# Reshaping a nanobody against an FeS cluster biogenesis protein

We begin with a nanobody of 118 residues, modelled against a bacterial FeS cluster biogenesis domain-containing protein. Every structure and outcome here was computed, with no affinity measurement behind it.

The target: MNTLTDEYITLTAPAQTKIVELIGQVEEDIQGVRVYATPGGCSGVGFGMTFTDQIDETDSVLECEGFKVVIDSGALAHLQGVEIDYVDRGDGTSVFKFNNVTPVKDESACGGCASASTCG

The starting nanobody: QVQLVESGGGLVQAGGSLRLSCAASRSTRPFYLMGWYRQAPGKQRELVADINVFGTPEYADSVKGRFTIARDNAKNTAYLQMNSLKPEDTAVYYCNAQTLRRRGRELWGQGTQVTVSS

Predicted complex (target, then binder):
């Protein structure tokens, strides 16, 4: 387990408040929120969030007020400098958003999305 | 007991769009996970899409880029926008909700027929 600081990844006040709210609404004991990488088309990677009651030796952990943020080893490098926010979508719903995400450097599988609309 | 109330669906031509809705029958706390499964005649029920309380979706490969799932936690309602429909999408679509991560109850809707004609 690797302990992170707020210099690596940050959460906005709205995001922290919402996570605490959601944890209080579930019927199970929850240790924290896991952030993981998902396949992300031409931009390389997306991220998901889920509740977790487990922390593995390969995980990285950010201590927050009232919960932990647990990050898979596969997602860690992609989250450096990232800000997790909770924002309005403009249709009356709100979502968690990952700001300042660094695009994946290895784009050989996609062929450079900035210059092409097709990926092979 | 809380039930899932499904709406939407019907008959549409290939390339068309439909929007499914699934809502709790009465006020309750947000479900941990909401989503849709579908079952075509003679086939096993398969996941189409689900979405957790954080708004993180998951999609079957066959629908990525065409379907979009969303939820409104305040109304405990999920929406499945189905675009670019194909005859292969023809099935009964079942709403599914989970109140707990792993030890919880699973709720199923009655199913909604979606038929895509060529």

Numbering runs sequentially along each chain, without an antibody scheme. The nanobody's CDR2 lay along a target strand, where its N52 and T56 hydrogen-bonded to the backbone of M49, while its V53 and F54 rested on a hydrophobic patch around F51. From CDR1, R29 reached the target's helical Q25, and Y32 met the target's T50 and F51. CDR3 faced the target's acidic loop residues E27, E28 and D53.

Each trial changed the nanobody and was compared with the baseline, the best design up to that point.

## Trial 1: N52F

Our first change put phenylalanine in place of N52 in CDR2, which had hydrogen-bonded to the backbone of the target's M49. The result was a large predicted loss, and the variant could not be placed reliably on the target. A phenyl ring cannot make that bond, and its bulk probably fitted poorly against the strand.

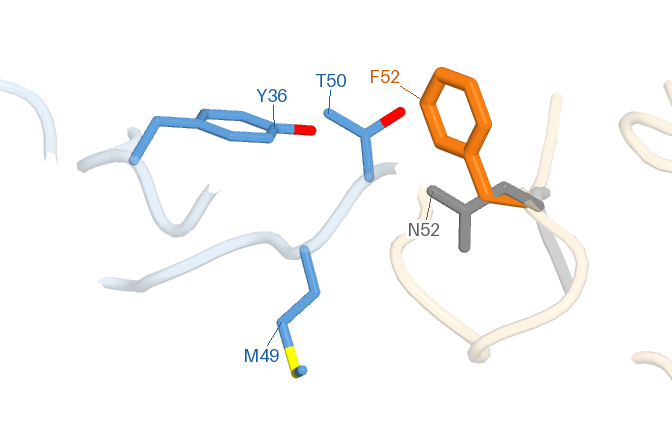
N52F beside the target's Y36, M49 and T50, with the old side chain gray, the new one orange and target residues blue. Here and below, any dashes link polar atoms that lie close in one sampled model; a bond that most other predictions lack is treated as absent in the text.

## Trial 2: F54G

Nearby in CDR2, F54 had nestled against the target's L22, V33, M49, T50, F51 and F96. Changing it to glycine brought a large predicted loss, with no dependable binding geometry. Removing the side chain presumably left the hydrophobic patch unfilled and may also have loosened the loop.

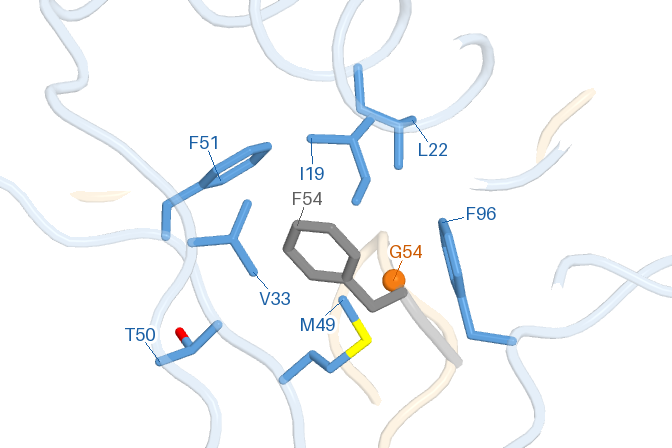
F54G with the target's I19, L22, V33, M49, T50, F51 and F96.

## Trial 3: R103K

In CDR3, R103 became lysine. Its link to the target's E28 had been a hydrogen bond from its own backbone. Predicted binding was essentially unchanged, so we kept the baseline. The lysine held no lasting contact, which suggests that this bond contributed little.

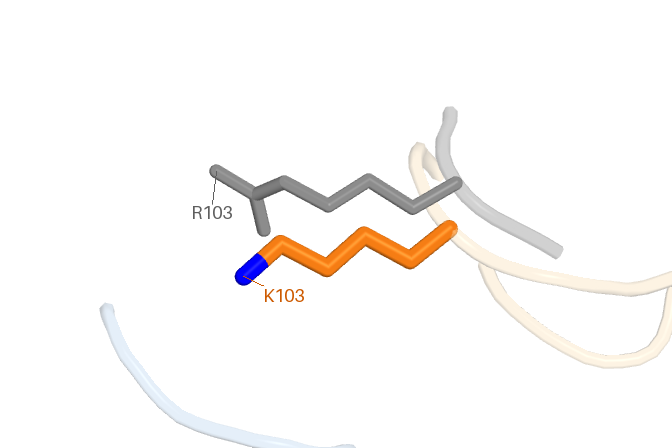
R103K, with no target residue near enough to draw.

## Trial 4: G104S

One step along, G104 had no persistent contact with the target, and it became serine. The prediction stayed level, and the change was not kept. Serine also stayed clear of the target, so its hydroxyl apparently had nothing to offer the interface.

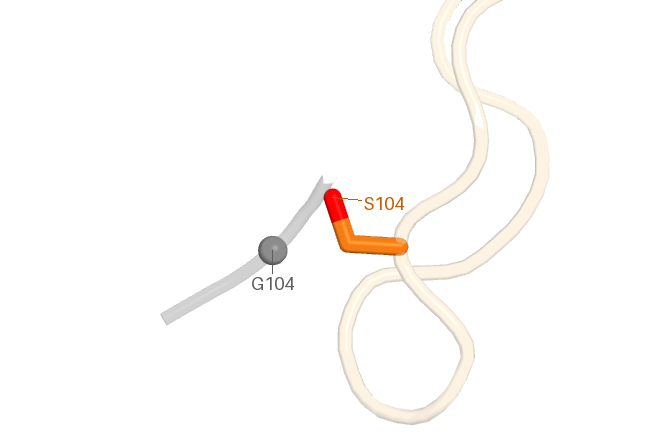
G104S, with the target too distant to appear.

## Trial 5: P30A

P30 in CDR1 had only grazed the target's Q25. Replacing it with alanine gave a plain predicted loss and left the binding arrangement uncertain. So faint a contact hardly explains that, though alanine may have given up proline's rigidity without adding useful surface in return.

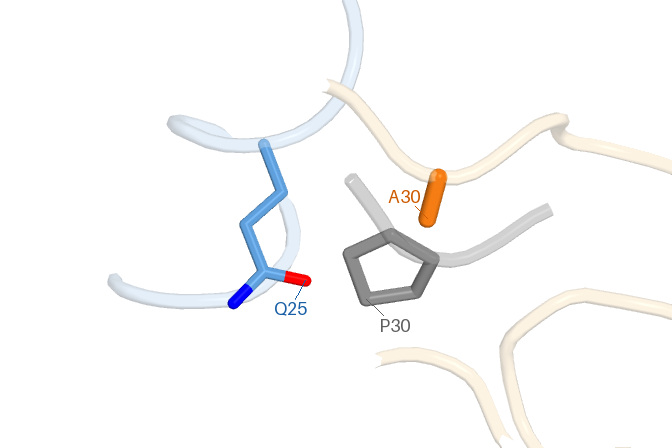
P30A next to the target's Q25.

## Trial 6: F54L

Back in CDR2, leucine replaced F54 on the hydrophobic patch that ran from the target's L22 and V33 to F51 and F96. This produced a predicted gain and became the baseline.

L54 kept the contacts with M49, T50, F51 and F96 but let go of L22 and V33. Elsewhere, the nanobody's V53 left L22, and its L100 picked up the target's I30. Perhaps a smaller, still hydrophobic side chain let the loops settle more comfortably. Touching more residues need not mean fitting better.

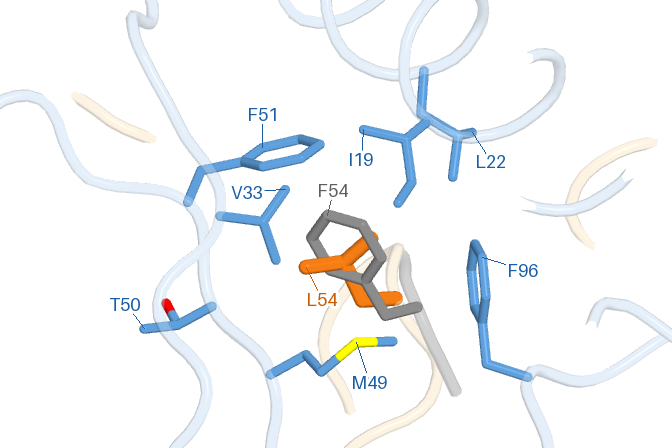
F54L among the target's I19, L22, V33, M49, T50, F51 and F96.

## Trial 7: Y32T/L54Y

Here threonine replaced Y32, and tyrosine replaced L54. Y32 had hydrogen-bonded to the target's T50 and the backbone of F51 while leaning on F51, and L54 had occupied the hydrophobic patch. Together they gave a large predicted loss, and no convincing complex emerged. Threonine may have been too short, or tyrosine too large and polar, but this trial could not separate them.

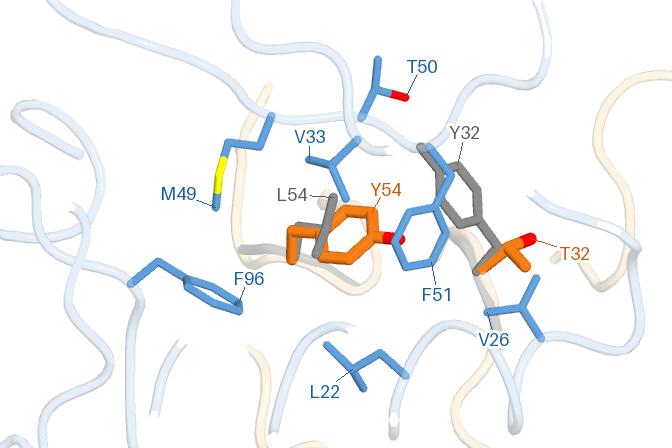
Y32T/L54Y with the target's L22, V26, V33, M49, T50, F51 and F96.

## Trial 8: R29T/L54Q

Next, R29 became threonine and L54 became glutamine. In this baseline, R29 lay against the target's Q25 and formed a salt bridge with E27, while L54 touched M49, T50, F51 and F96. A large predicted loss followed, with the nanobody's placement unresolved. The pair removed a charge partner and put an amide on a greasy surface, and either could have been costly.

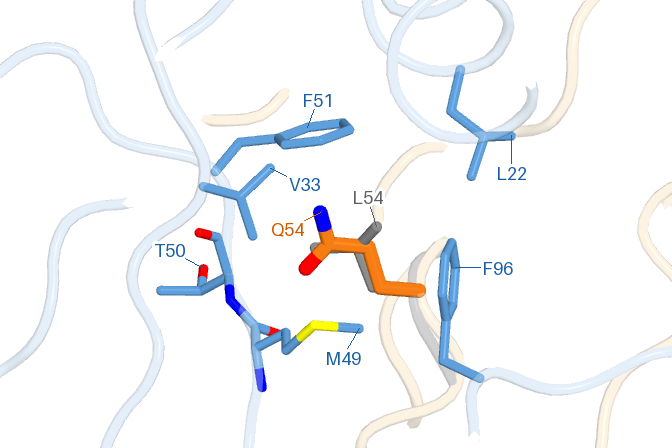
L54Q with the target's L22, V33, M49, T50, F51 and F96.

## Trial 9: L54Y

Now tyrosine alone replaced L54, which had rested on the target's M49, T50, F51 and F96. The predicted loss was large, and no trustworthy pose remained, so this change could have sufficed to sink trial 7. Since phenylalanine had been tolerated, the likely trouble was the hydroxyl, which adds length and needs a polar partner.

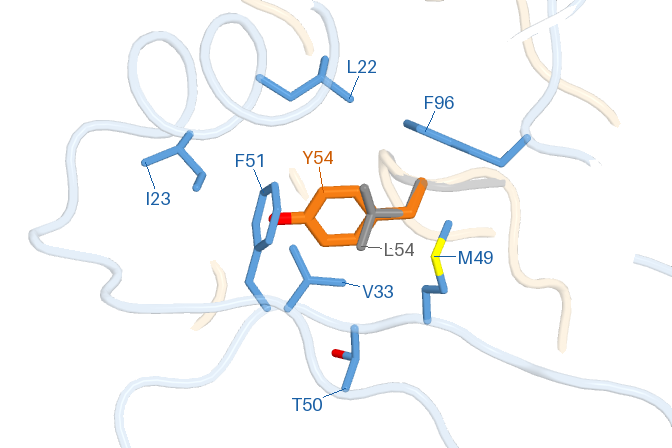
L54Y with the target's L22, I23, V33, M49, T50, F51 and F96.

## Trial 10: R29F/R105H

The nanobody's R29 and R105 had each formed a salt bridge with the target's E27, and R29 also touched Q25. They became phenylalanine and histidine, respectively. We saw a large predicted loss, with no clear docking position. Withdrawing positive charge from around E27 is a plausible cause, although neither change was tested alone.

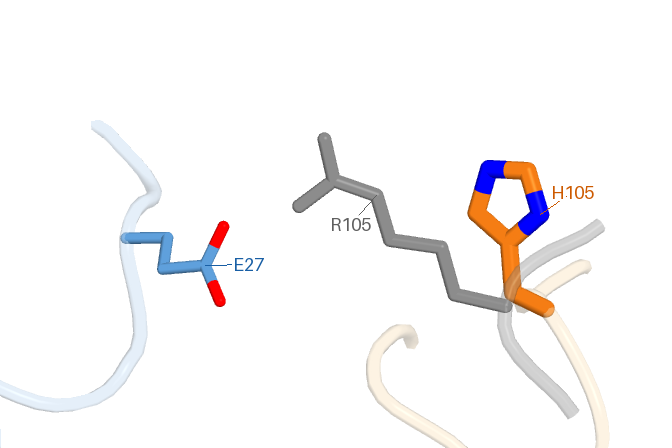
R105H near the target's E27.

## Trial 11: V53Y/R105H

This trial combined tyrosine at V53, which had sat against the target's F51, with histidine at R105, the partner of E27. The pair incurred a large predicted loss, and its orientation on the target was doubtful. Tyrosine may have crowded the patch, or mostly neutral histidine may have failed to replace the salt bridge. R105H was shared with trial 10, which made it a suspect without proving its role.

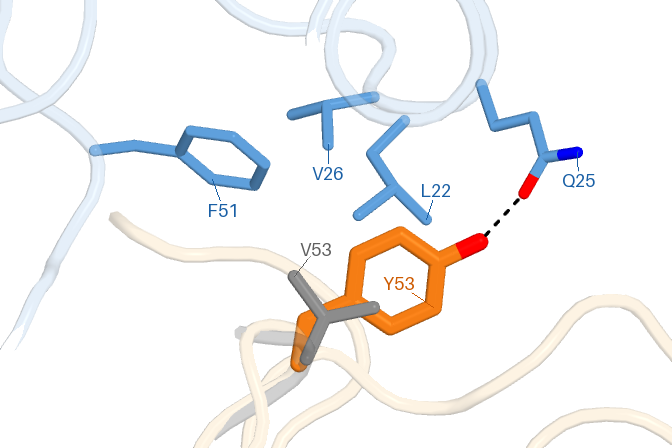
V53Y with the target's L22, Q25, V26 and F51.

## Trial 12: P30L

In this baseline, P30 rested against the target's Q25. Leucine in its place delivered a predicted gain and was carried forward.

L30 still lay against Q25 and added a hydrogen bond between their backbones. In CDR3, the backbones of L100 and R101 now bonded to the target's E28, while L100 lost I30. Unlike proline, leucine has a backbone NH to donate. But so does alanine, so the larger side chain probably mattered too, perhaps by steadying the loop against the helix.

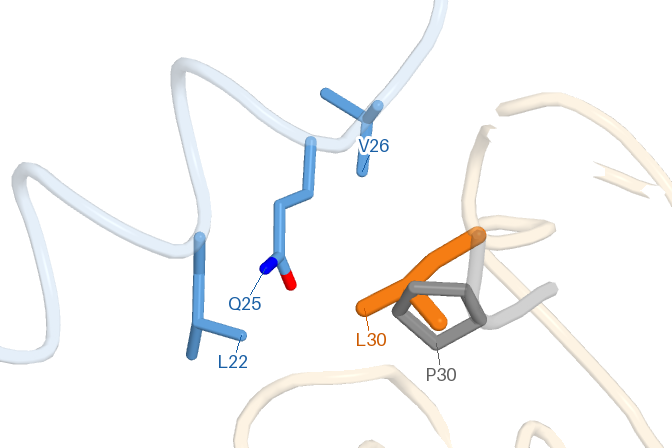
P30L beside the target's L22, Q25 and V26.

## Trial 13: Y32H/R101Y

Histidine then replaced Y32, which had touched the target's F51 and hydrogen-bonded to its backbone and to T50. At the same time, tyrosine replaced R101, which had engaged the target's E28 and formed a salt bridge with D53. The combination earned a predicted gain and became the baseline.

H32 retained the T50 bond and the F51 packing, but not the bond to F51's backbone. Y101 preserved the E28 contacts and met D53 through packing and a hydrogen bond. Both replacements could apparently do much of the old job, though the contacts did not reveal which one supplied the gain.

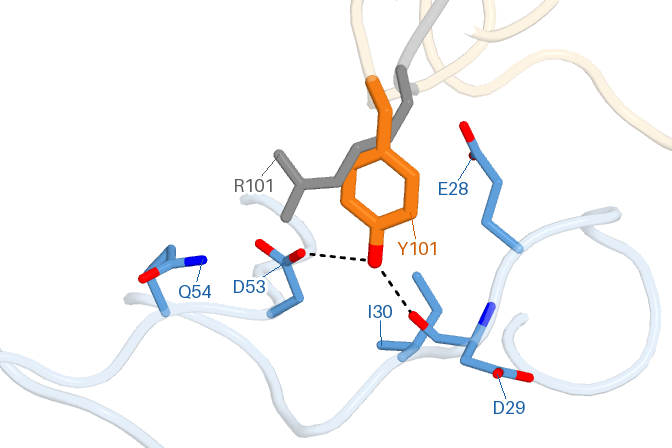
R101Y with the target's E28, D29, I30, D53 and Q54.

## Trial 14: L54Y

On this baseline, L54 touched the target's V33 as well as M49, T50, F51 and F96. Changing it to tyrosine led to a large predicted loss, with no credible fit. The intervening changes had evidently not made the patch any more welcoming to a hydroxyl-bearing ring.

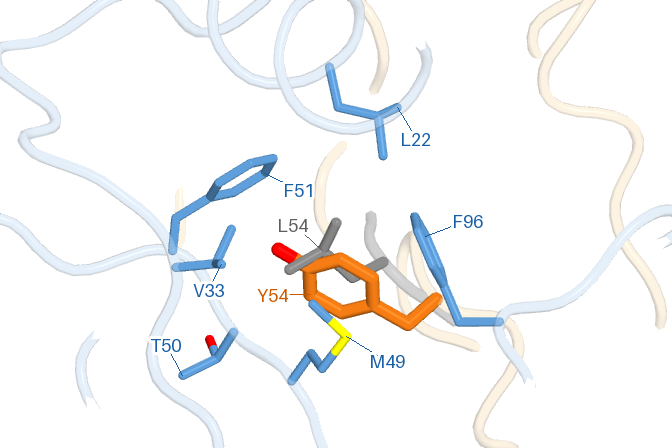
L54Y with the target's L22, V33, M49, T50, F51 and F96.

## Trial 15: R29K/N52G

Here R29 became lysine and N52 became glycine. R29 had been hydrogen-bonding to the backbone of the target's G24 and V26 and lying against E27, while N52 still bonded to M49. The outcome was a large predicted loss, and the model found no secure placement. Lysine keeps the charge but lacks arginine's broad hydrogen-bonding group, and glycine has no side chain to reach the strand. Either might have been responsible.

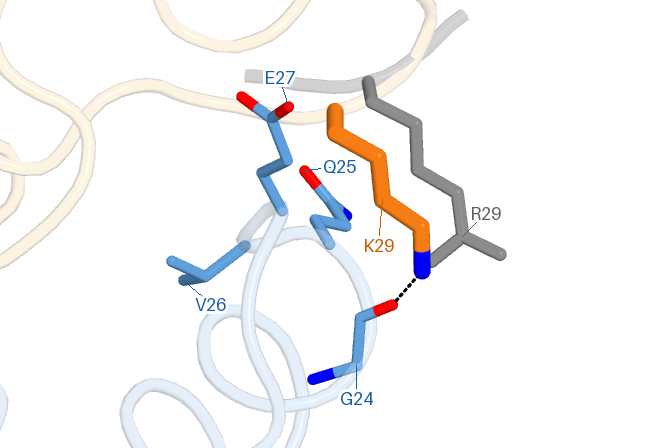
R29K near the target's G24, Q25, V26 and E27.

## Trial 16: Q98R/Y101R

Arginine went into CDR3 at Q98, which had no regular target contact, and at Y101, which had engaged the target's E28 and D53. This yielded a predicted gain, and both changes were kept.

R101 held on to E28, restored the D53 salt bridge and hydrogen-bonded to the backbone of the target's D29. R98 stayed out of steady contact. Extra positive charge may have suited this acidic surface, or R98 may have influenced the loop's shape, so neither change can take sole credit.

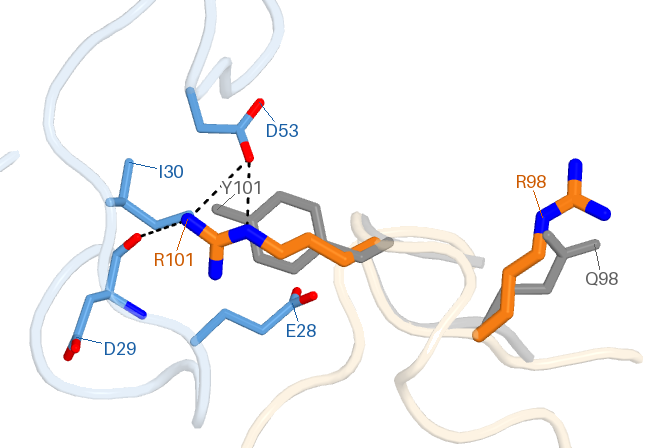
Q98R/Y101R with the target's E28, D29, I30 and D53.

## The resulting design

The design from trial 16 was the best overall, with a large predicted gain over the start and a confidently modelled interface. Its net changes were P30L/Y32H/F54L/Q98R, since position 101 had returned to arginine.

Its sequence: QVQLVESGGGLVQAGGSLRLSCAASRSTRLFHLMGWYRQAPGKQRELVADINVLGTPEYADSVKGRFTIARDNAKNTAYLQMNSLKPEDTAVYYCNARTLRRRGRELWGQGTQVTVSS

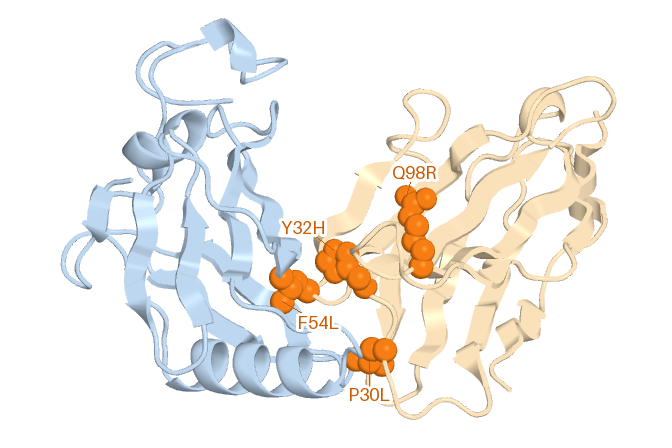
The final complex, with the target pale blue, the nanobody pale orange and side chains that differ from the start as orange spheres.

## What this target wants

At the hydrophobic patch around the target's M49, F51 and F96, the predictions favored leucine at nanobody position 54, with compact V53 beside it. Phenylalanine at 54 was workable, but glycine and tyrosine are choices to avoid, and glutamine lost as part of a pair. Along the strand, the favored design kept N52 and T56 as hydrogen-bond partners for M49's backbone, with a polar ring at 32 against the target's T50 and F51. A bulky ring at 52 was disfavored.

At the target's helix, the predictions preferred leucine at nanobody position 30, offering both packing and a backbone bond to Q25, while alanine seemed too small. Toward the acidic loops, they favored a design with arginine at 29 and 101, and with the backbone of L100 and R101 holding the target's E28. Every trial replacing the nanobody's R29 or R105 gave a predicted loss, though always alongside another change, so keeping them is prudent rather than proven. Conservative changes at 103 and 104, away from close side-chain contact, made little predicted difference.